# Designing a nanobody against AseR

The target is the HTH-type transcriptional repressor AseR, from Bacillota.

Target sequence: MTLNSVESKVRFLESLADKTRLRIVEALREREKTVSQLVQELGASQSNISGHLRLLKISGIIKSRQEGKYVYYSLSSSVIAEFLTKLEDLLIAMKREALESA

Starting nanobody, numbered sequentially along the chain: QVQLVESGGGLVQPGGSLRLSCVDSRSSSSANSYNWYRQAPGKERELVAALILGRFTYYADSVKGRFTISRDNAKNTVYLQMRDLKPEDTAVYYCNLGESDNPDRDPWGQGTQVTVSS

Here is the predicted structure of the unmutated complex.
């Protein structure tokens, strides 16, 4: 009956454990974007970006909508943006704690 | 022209096994994911399994632990190994190669029927 099993957490973390995927998710915090826009901003190939988008979408981290010929990607929920903020806060706190213990 | 050919479907008893194959006849491909969908009569097509970026697998909850997706790069073939089949798995199974961010523009196979009944 647990929706947040260890397996679910591992799958979620694996979906974000990549430099390109994190850069995609960070770029989408600003506004929705097409594949072409992400390619231009991140400097990766379109095929590579599309594969990462597929993984993020199937994992539920991002969503898409089609308008004419274009597909626009966005974060699936503001909760994702909040998680990223909390992750940054945690990393800062951990770095501060390590320095104070040295 | 892209030609994806599914095979391996058929009639099987509950609890049985089948292995579906999808052969991509092209000499090269830019696919970033390999997908199996299914569509039962009167229902919407649903994603059953996916192999993404060569190593990440996804399975629909209804088939987890029973179905396995794999690929043989040398044969340009994608497999769906189905075990412990149930009547609710009855559907036409389609393979699809994710080459863009829009499935409507990606290559699809013609489908192979899987029927699970006594």

All structures and outcomes here are computed predictions, not experimental measurements.

## CDR2, CDR1 and the target's helices

The first mutant makes two CDR2 mutations, Leu53→Phe and Tyr58→Arg. Leu53 rests against the target's Gly51 and His52, and Tyr58 against the target's Ile58. With both changes, the binder is predicted to bind more readily, and this becomes the current lead.

Phe53 keeps leucine's partners, while Arg58 reaches much further than tyrosine. It forms a salt bridge with AseR's Glu14, hydrogen bonds to Ser15, Ser59 and the Arg11 backbone, and lies against Arg11, Leu55 and Ile58. That network probably outweighs the nearby positive charge of Arg11, although the two mutations share the credit.

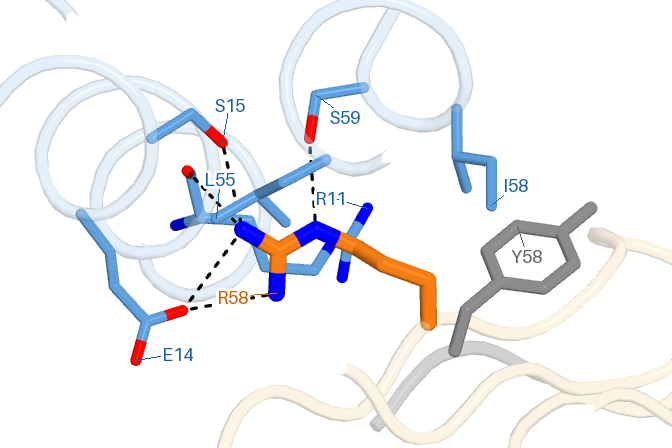
Tyr58→Arg, with the old side chain gray, the new one orange, and target residues Arg11, Glu14, Ser15, Leu55, Ile58 and Ser59 blue. Each close-up shows one of several predicted models, with close polar atoms joined by dashes; only those that persist from model to model count as bonds in the text.

Next come Asn32→Gly in CDR1 and Arg58→Phe, at the center of that network. Asn32 hydrogen bonds to the backbone of AseR's Ser47 and touches Gly51. With this pair, the modelled complex seems far more loosely bound. No reliable pose emerges, but phenylalanine cannot supply arginine's polar bonds, which may be part of the reason.

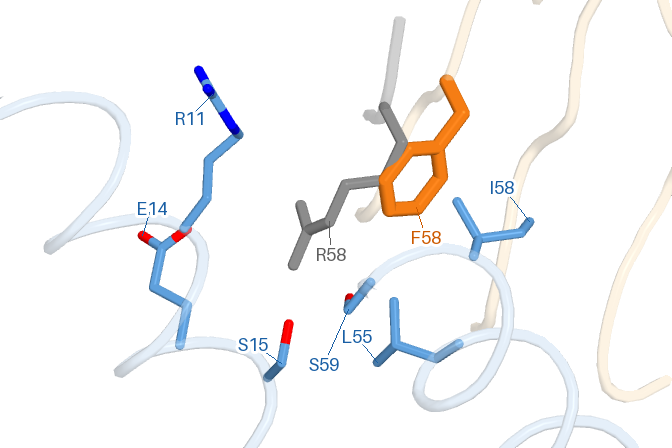
Arg58→Phe among target residues Arg11, Glu14, Ser15, Leu55, Ile58 and Ser59.

Asn32→Gln and Arg58→Ala replace the same two residues, lengthening one and trimming the other. Predicted binding strength is far lower than for the current lead. The binder's placement is uncertain, though alanine is presumably too short to reach most of arginine's partners.

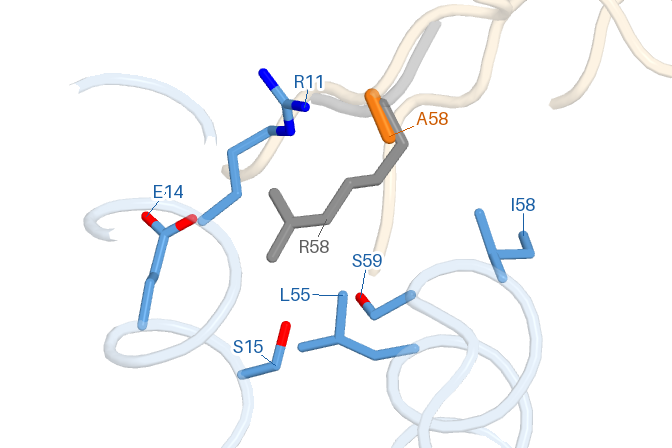
Arg58→Ala, overlaid on the earlier pose, near target residues Arg11, Glu14, Ser15 and Ser59.

Asn32→His alone puts a ring in place of the amide beside AseR's Ser47 and Gly51. The binder is now expected to bind more readily, and His32 joins the current lead.

Histidine gives up the backbone hydrogen bond and lies against the target's Ser50, Gly51 and Arg54. Arg54 also trades its salt bridge with the binder's Asp106 for hydrogen bonds to the binder's Asn35 and Tyr37. A flat ring plausibly covers the helix well where glycine leaves room.

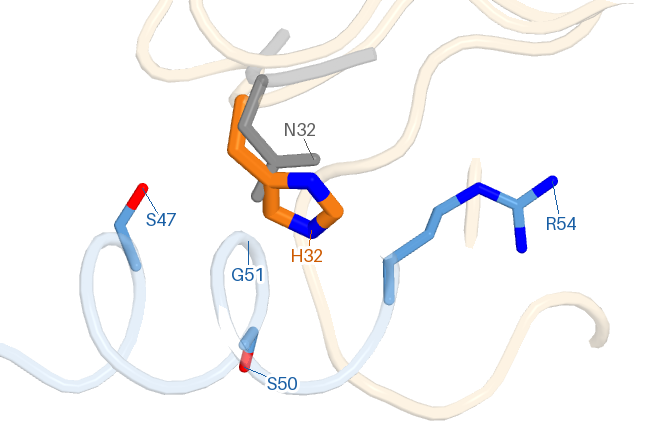
Asn32→His beside target residues Ser47, Ser50, Gly51 and Arg54.

His32→Ser and Phe53→Leu remove both rings that touch the target's Gly51. The predicted complex seems far more loosely bound. Ser32 only grazes the helix, while Leu53 still meets AseR's Gly51 and His52. The binder's Arg58 also loses its hydrogen bonds to the target's Arg11 and Ser59, suggesting that poorer packing here unsettles the neighboring patch.

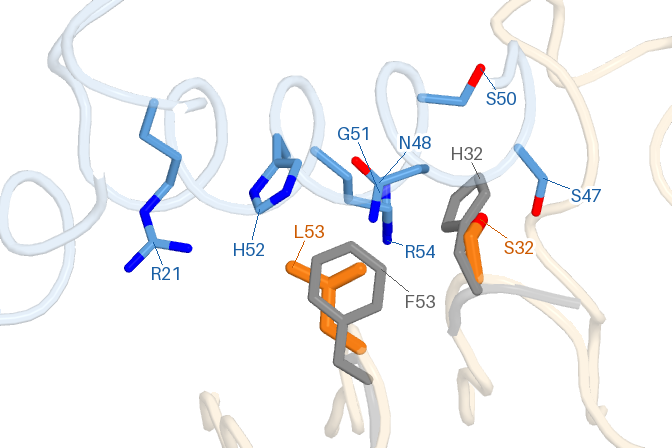
His32→Ser and Phe53→Leu with target residues Ser47, Ser50, Gly51, His52 and Arg54.

## CDR3, the target's strands and the neighboring helix

In CDR3, Ser100→Arg and Asp101→Tyr bring in two larger side chains. Ser100 just brushes AseR's Ser50, while Asp101 sits against its Val35 and Tyr73, with a backbone hydrogen bond to the latter. Computed binding strength falls far below the current lead's. There is no dependable pose to inspect, but the loop may lack room for so much bulk.

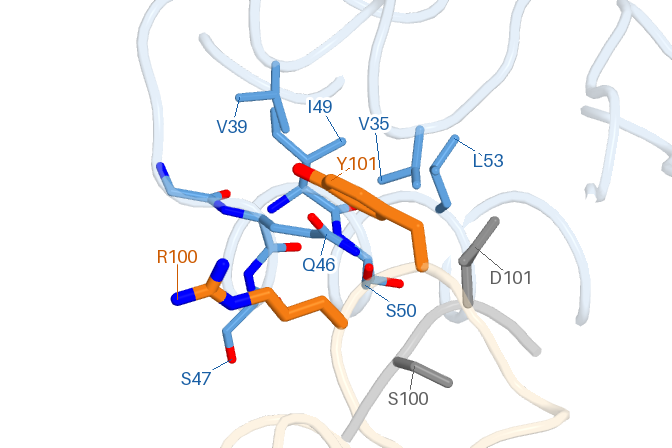
Ser100→Arg and Asp101→Tyr, overlaid on the earlier pose, near target residues Val35, Gln46, Ser50 and Leu53.

Phe53→Tyr adds a hydroxyl to the ring beside the target's Gly51 and His52, and Asn102→Tyr replaces a residue touching its Val71. Carrying both, the binder is predicted to bind much less readily. It cannot be placed with confidence, so the contacts do not reveal which tyrosine is responsible.

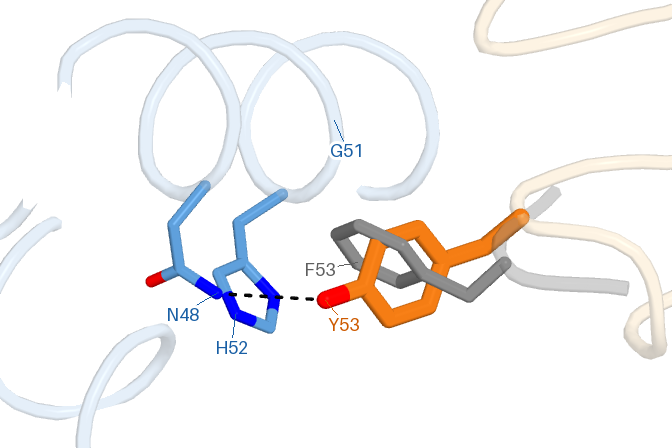
Phe53→Tyr beside target residues Asn48, Gly51 and His52.

Asp101→Trp changes only the residue lying against AseR's Val35 and Tyr73. With it, the modelled complex seems far looser, and no clear binding arrangement emerges. This single mutation shows that position 101 matters in the predictions. Hydrophobic neighbors might seem to invite a big ring, but the site probably needs something compact, acidic or both.

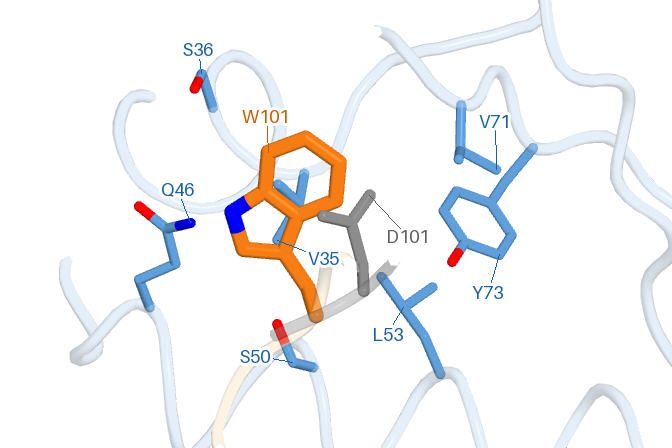
Asp101→Trp, overlaid on the earlier pose, near target residues Val35, Ser50, Val71 and Tyr73.

## The three loops around the central helix

Ser30→Ile alters a CDR1 residue whose backbone hydrogen bonds to the target's Ser47, and Phe56→Ser removes a CDR2 ring resting on its Glu14 and Leu55. Predicted binding is far weaker than for the current lead, with no trustworthy pose. Losing the cover over Leu55 is a plausible cost, although the isoleucine could also contribute.

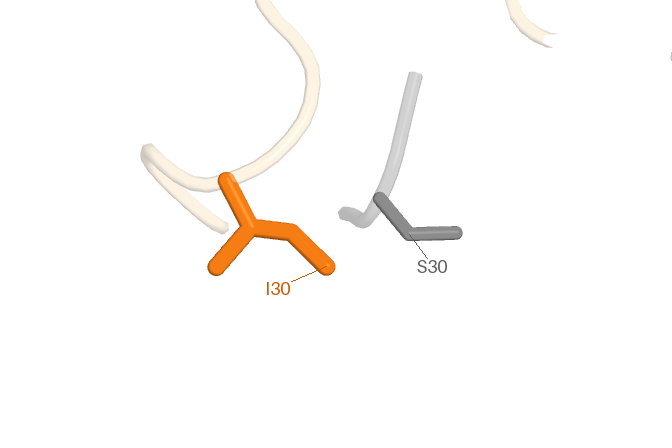
Ser30→Ile, overlaid on the earlier pose, with no target residue close enough to draw.

Asn35→Ser shortens a hydrogen-bond partner of AseR's Arg54, and Asp101→Glu lengthens the acid beside its Val35 and Tyr73. The binder is now expected to bind less readily. Ser35 keeps the hydrogen bond, but Glu101 touches the target's Val71 instead, and the binder's His32 leaves its usual partners for the target's Ser47. Keeping the charge apparently does not guarantee the same fit.

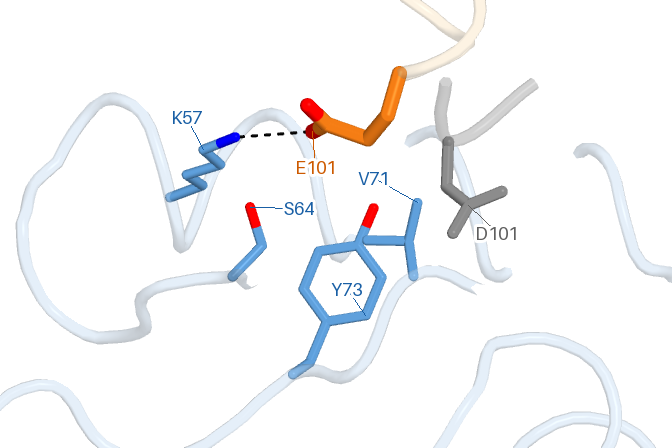
Asp101→Glu, with the old binder overlaid on the new pose, near target residues Lys57, Ser64, Val71 and Tyr73.

Ser33→Ala and Asp104→Lys change residues that only skim the target, at Arg54 and Gln66 respectively. With these, the computed complex seems much more loosely bound. Ala33 still skims Arg54, and Lys104 finds no lasting partner. The target's Arg54 switches its polar bonds from the binder's Asn35 and Tyr37 to His32, Ser100 and Asp106. That rearrangement or the charge reversal may matter, but the contacts do not clearly explain so large a drop.

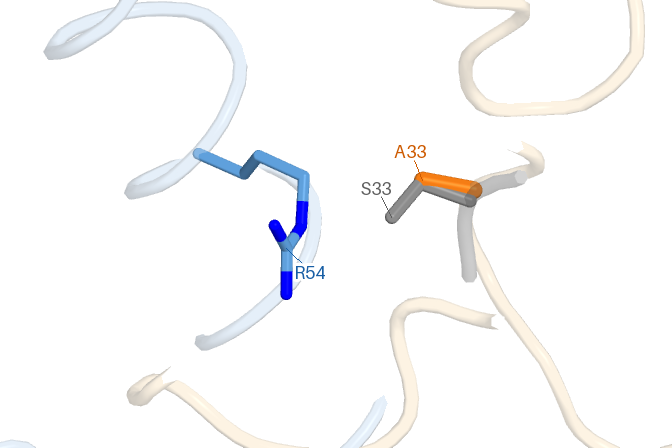
Ser33→Ala beside the target's Arg54.

Phe53→Tyr, next to AseR's Gly51 and His52, is now paired with Asp101→Asn, which neutralizes the acid by its Val35 and Tyr73. Modelled binding strength is far lower than for the current lead, and the pose is unresolved. Either the added hydroxyl or the lost charge could be at fault, modest as both changes look.

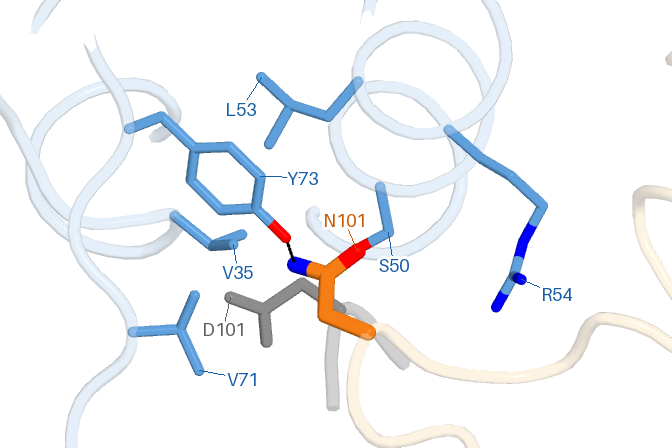
Asp101→Asn among target residues Val35, Ser50, Leu53, Arg54, Val71 and Tyr73.

Ser100→Thr and Asn102→Gln each add one carbon, to residues that brush the target's Ser50 and rest on its Val71, respectively. The binder is predicted to bind more readily, and both mutations enter the current lead.

Gln102 keeps the Val71 contact and adds a hydrogen bond to the backbone of AseR's Lys69. Thr100 still hardly meets Ser50, but the backbone of the binder's Asp101 now bonds to that serine. Glutamine's extra reach is a likely contributor, though neither mutation is tested alone.

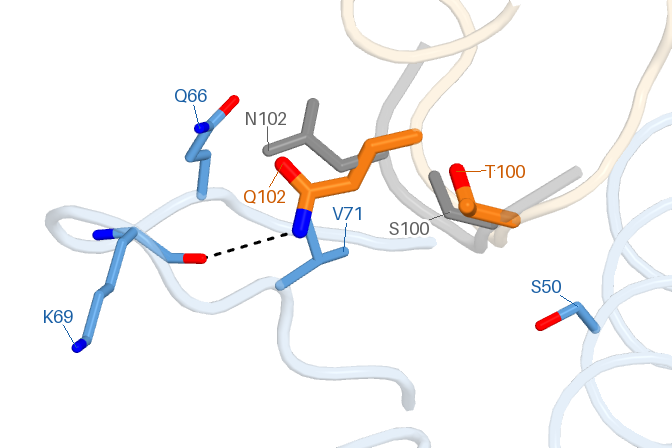
Ser100→Thr and Asn102→Gln with target residues Ser50, Gln66, Lys69 and Val71.

Ser33→Glu puts an acid where serine lightly touches the target's Arg54. With it, the predicted complex seems far more loosely bound and has no convincing pose. A salt bridge looks attractive on paper, but glutamate may crowd an arginine that the binder's His32, Asn35 and Tyr37 already engage.

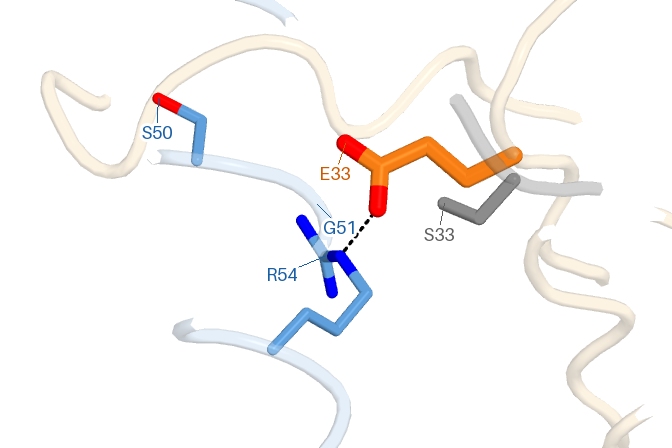
Ser33→Glu beside target residues Ser50, Gly51 and Arg54.

Asn35→Tyr and Gln102→Asp replace the amides that hydrogen bond to AseR's Arg54 and Lys69 backbone. Computed binding is far weaker than for the current lead. Tyr35 merely leans on Arg54, and Asp102 retains only the contact with the target's Val71. The binder's Ser30 and His32 also lose helix contacts, so the larger ring may displace CDR1.

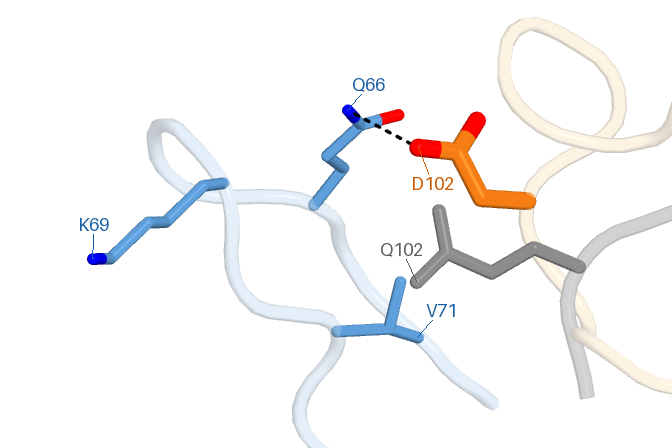
Gln102→Asp near target residues Gln66, Lys69 and Val71.

His32→Gly removes the ring covering the target's Ser50, Gly51 and Arg54, while Arg105→Leu changes a residue that scarcely reaches its Lys69. The binder is now expected to bind much less readily. Gly32 only grazes AseR's Ser47, Leu105 has no consistent contact, and the binder's Arg58 loses its bond to the target's Arg11 backbone. The resemblance to the Ser32 mutant points toward the missing ring, without isolating it.

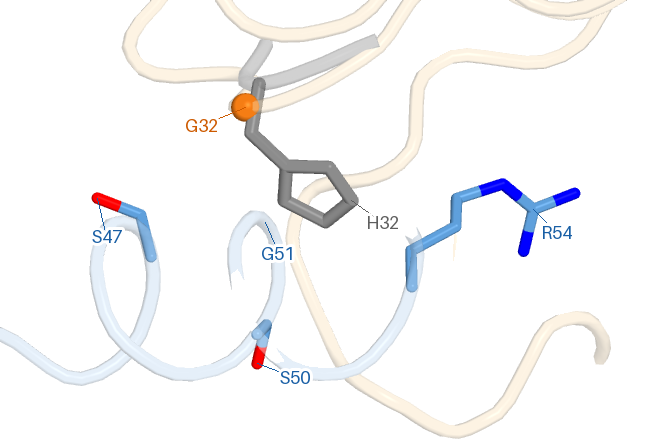
His32→Gly beside target residues Ser47, Ser50, Gly51 and Arg54.

## The rim of the interface and the CDR2 patch

Glu99→Leu and Arg105→Lys alter residues in glancing contact with AseR's Ser47 and Lys69. With this pair, the modelled complex seems about as tightly bound, and the current lead stays unchanged. Both new side chains make the same faint contacts, which suggests that these positions contribute little.

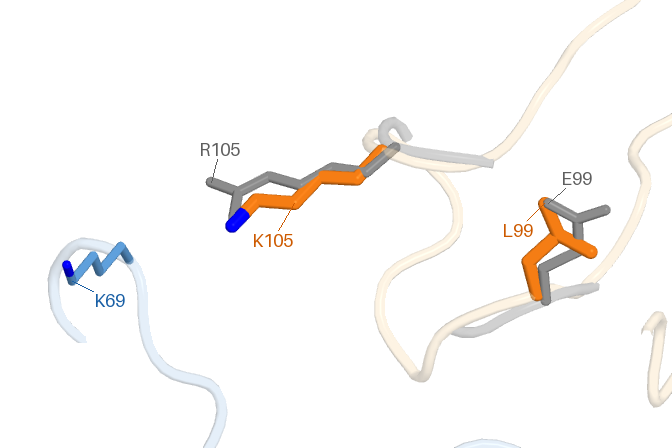
Glu99→Leu and Arg105→Lys with the target's Lys69.

Ser33→Asn enlarges the residue skimming the target's Arg54, and Arg58→Lys replaces the arginine bonded to its Arg11, Glu14, Ser15 and Ser59. Predicted binding strength is far lower than for the current lead, with no reliable pose. Lysine keeps the charge but lacks arginine's flat, branched array of hydrogen-bond donors. Crowding at position 33 could also be responsible.

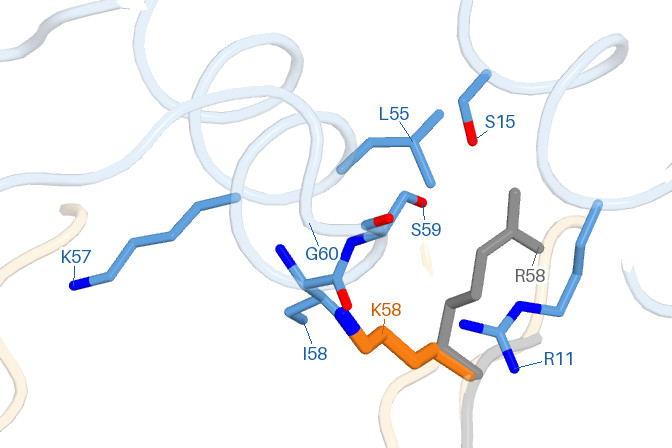
Arg58→Lys, overlaid on the earlier pose, near target residues Arg11, Ser15, Leu55, Ile58 and Ser59.

## The whole interface

The best design overall carries Asn32→His, Leu53→Phe, Tyr58→Arg, Ser100→Thr and Asn102→Gln. It is predicted to bind far better than the starting nanobody, through a confidently modelled interface.

Its sequence: QVQLVESGGGLVQPGGSLRLSCVDSRSSSSAHSYNWYRQAPGKERELVAALIFGRFTRYADSVKGRFTISRDNAKNTVYLQMRDLKPEDTAVYYCNLGETDQPDRDPWGQGTQVTVSS

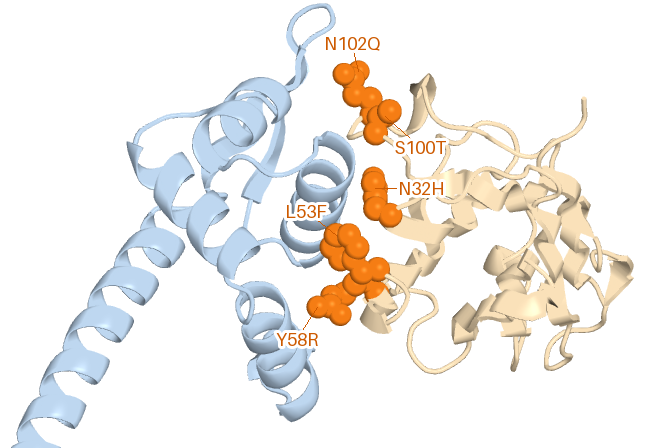
The final complex, with the target pale blue, the binder pale orange and side chains that differ from the start as orange spheres.

The predictions favor a binder that engages AseR with all three loops. In CDR2, they favor arginine at position 58, where it can bond to the target's Glu14, Ser15, Ser59 and Arg11 backbone together. Beside it, the binder's hydrophobic Ile52, Phe53 and Phe56 cover the target's helix from Gly51 to Leu55.

In CDR1, they favor histidine at 32 over the target's Gly51, a small serine at 33, and Asn35 working with framework Tyr37 to hold the target's Arg54. In CDR3, they favor a compact aspartate at 101 against the target's Val35 and Tyr73, flanked by Thr100 and a glutamine at 102 that reaches the target's Lys69 backbone. Binder positions 99 and 105 appear to allow some variation.

The clearest things to avoid are tryptophan at 101 and glutamate at 33, each of which sharply weakens predicted binding alone. Paired mutations also argue against shrinking His32, replacing Arg58 or Phe56, putting tyrosine at 35 or 53, and reversing the charge at 104. Even close substitutes at 58 and 101 appear only in mutants predicted to bind more weakly, so shape and hydrogen-bond geometry probably matter alongside charge.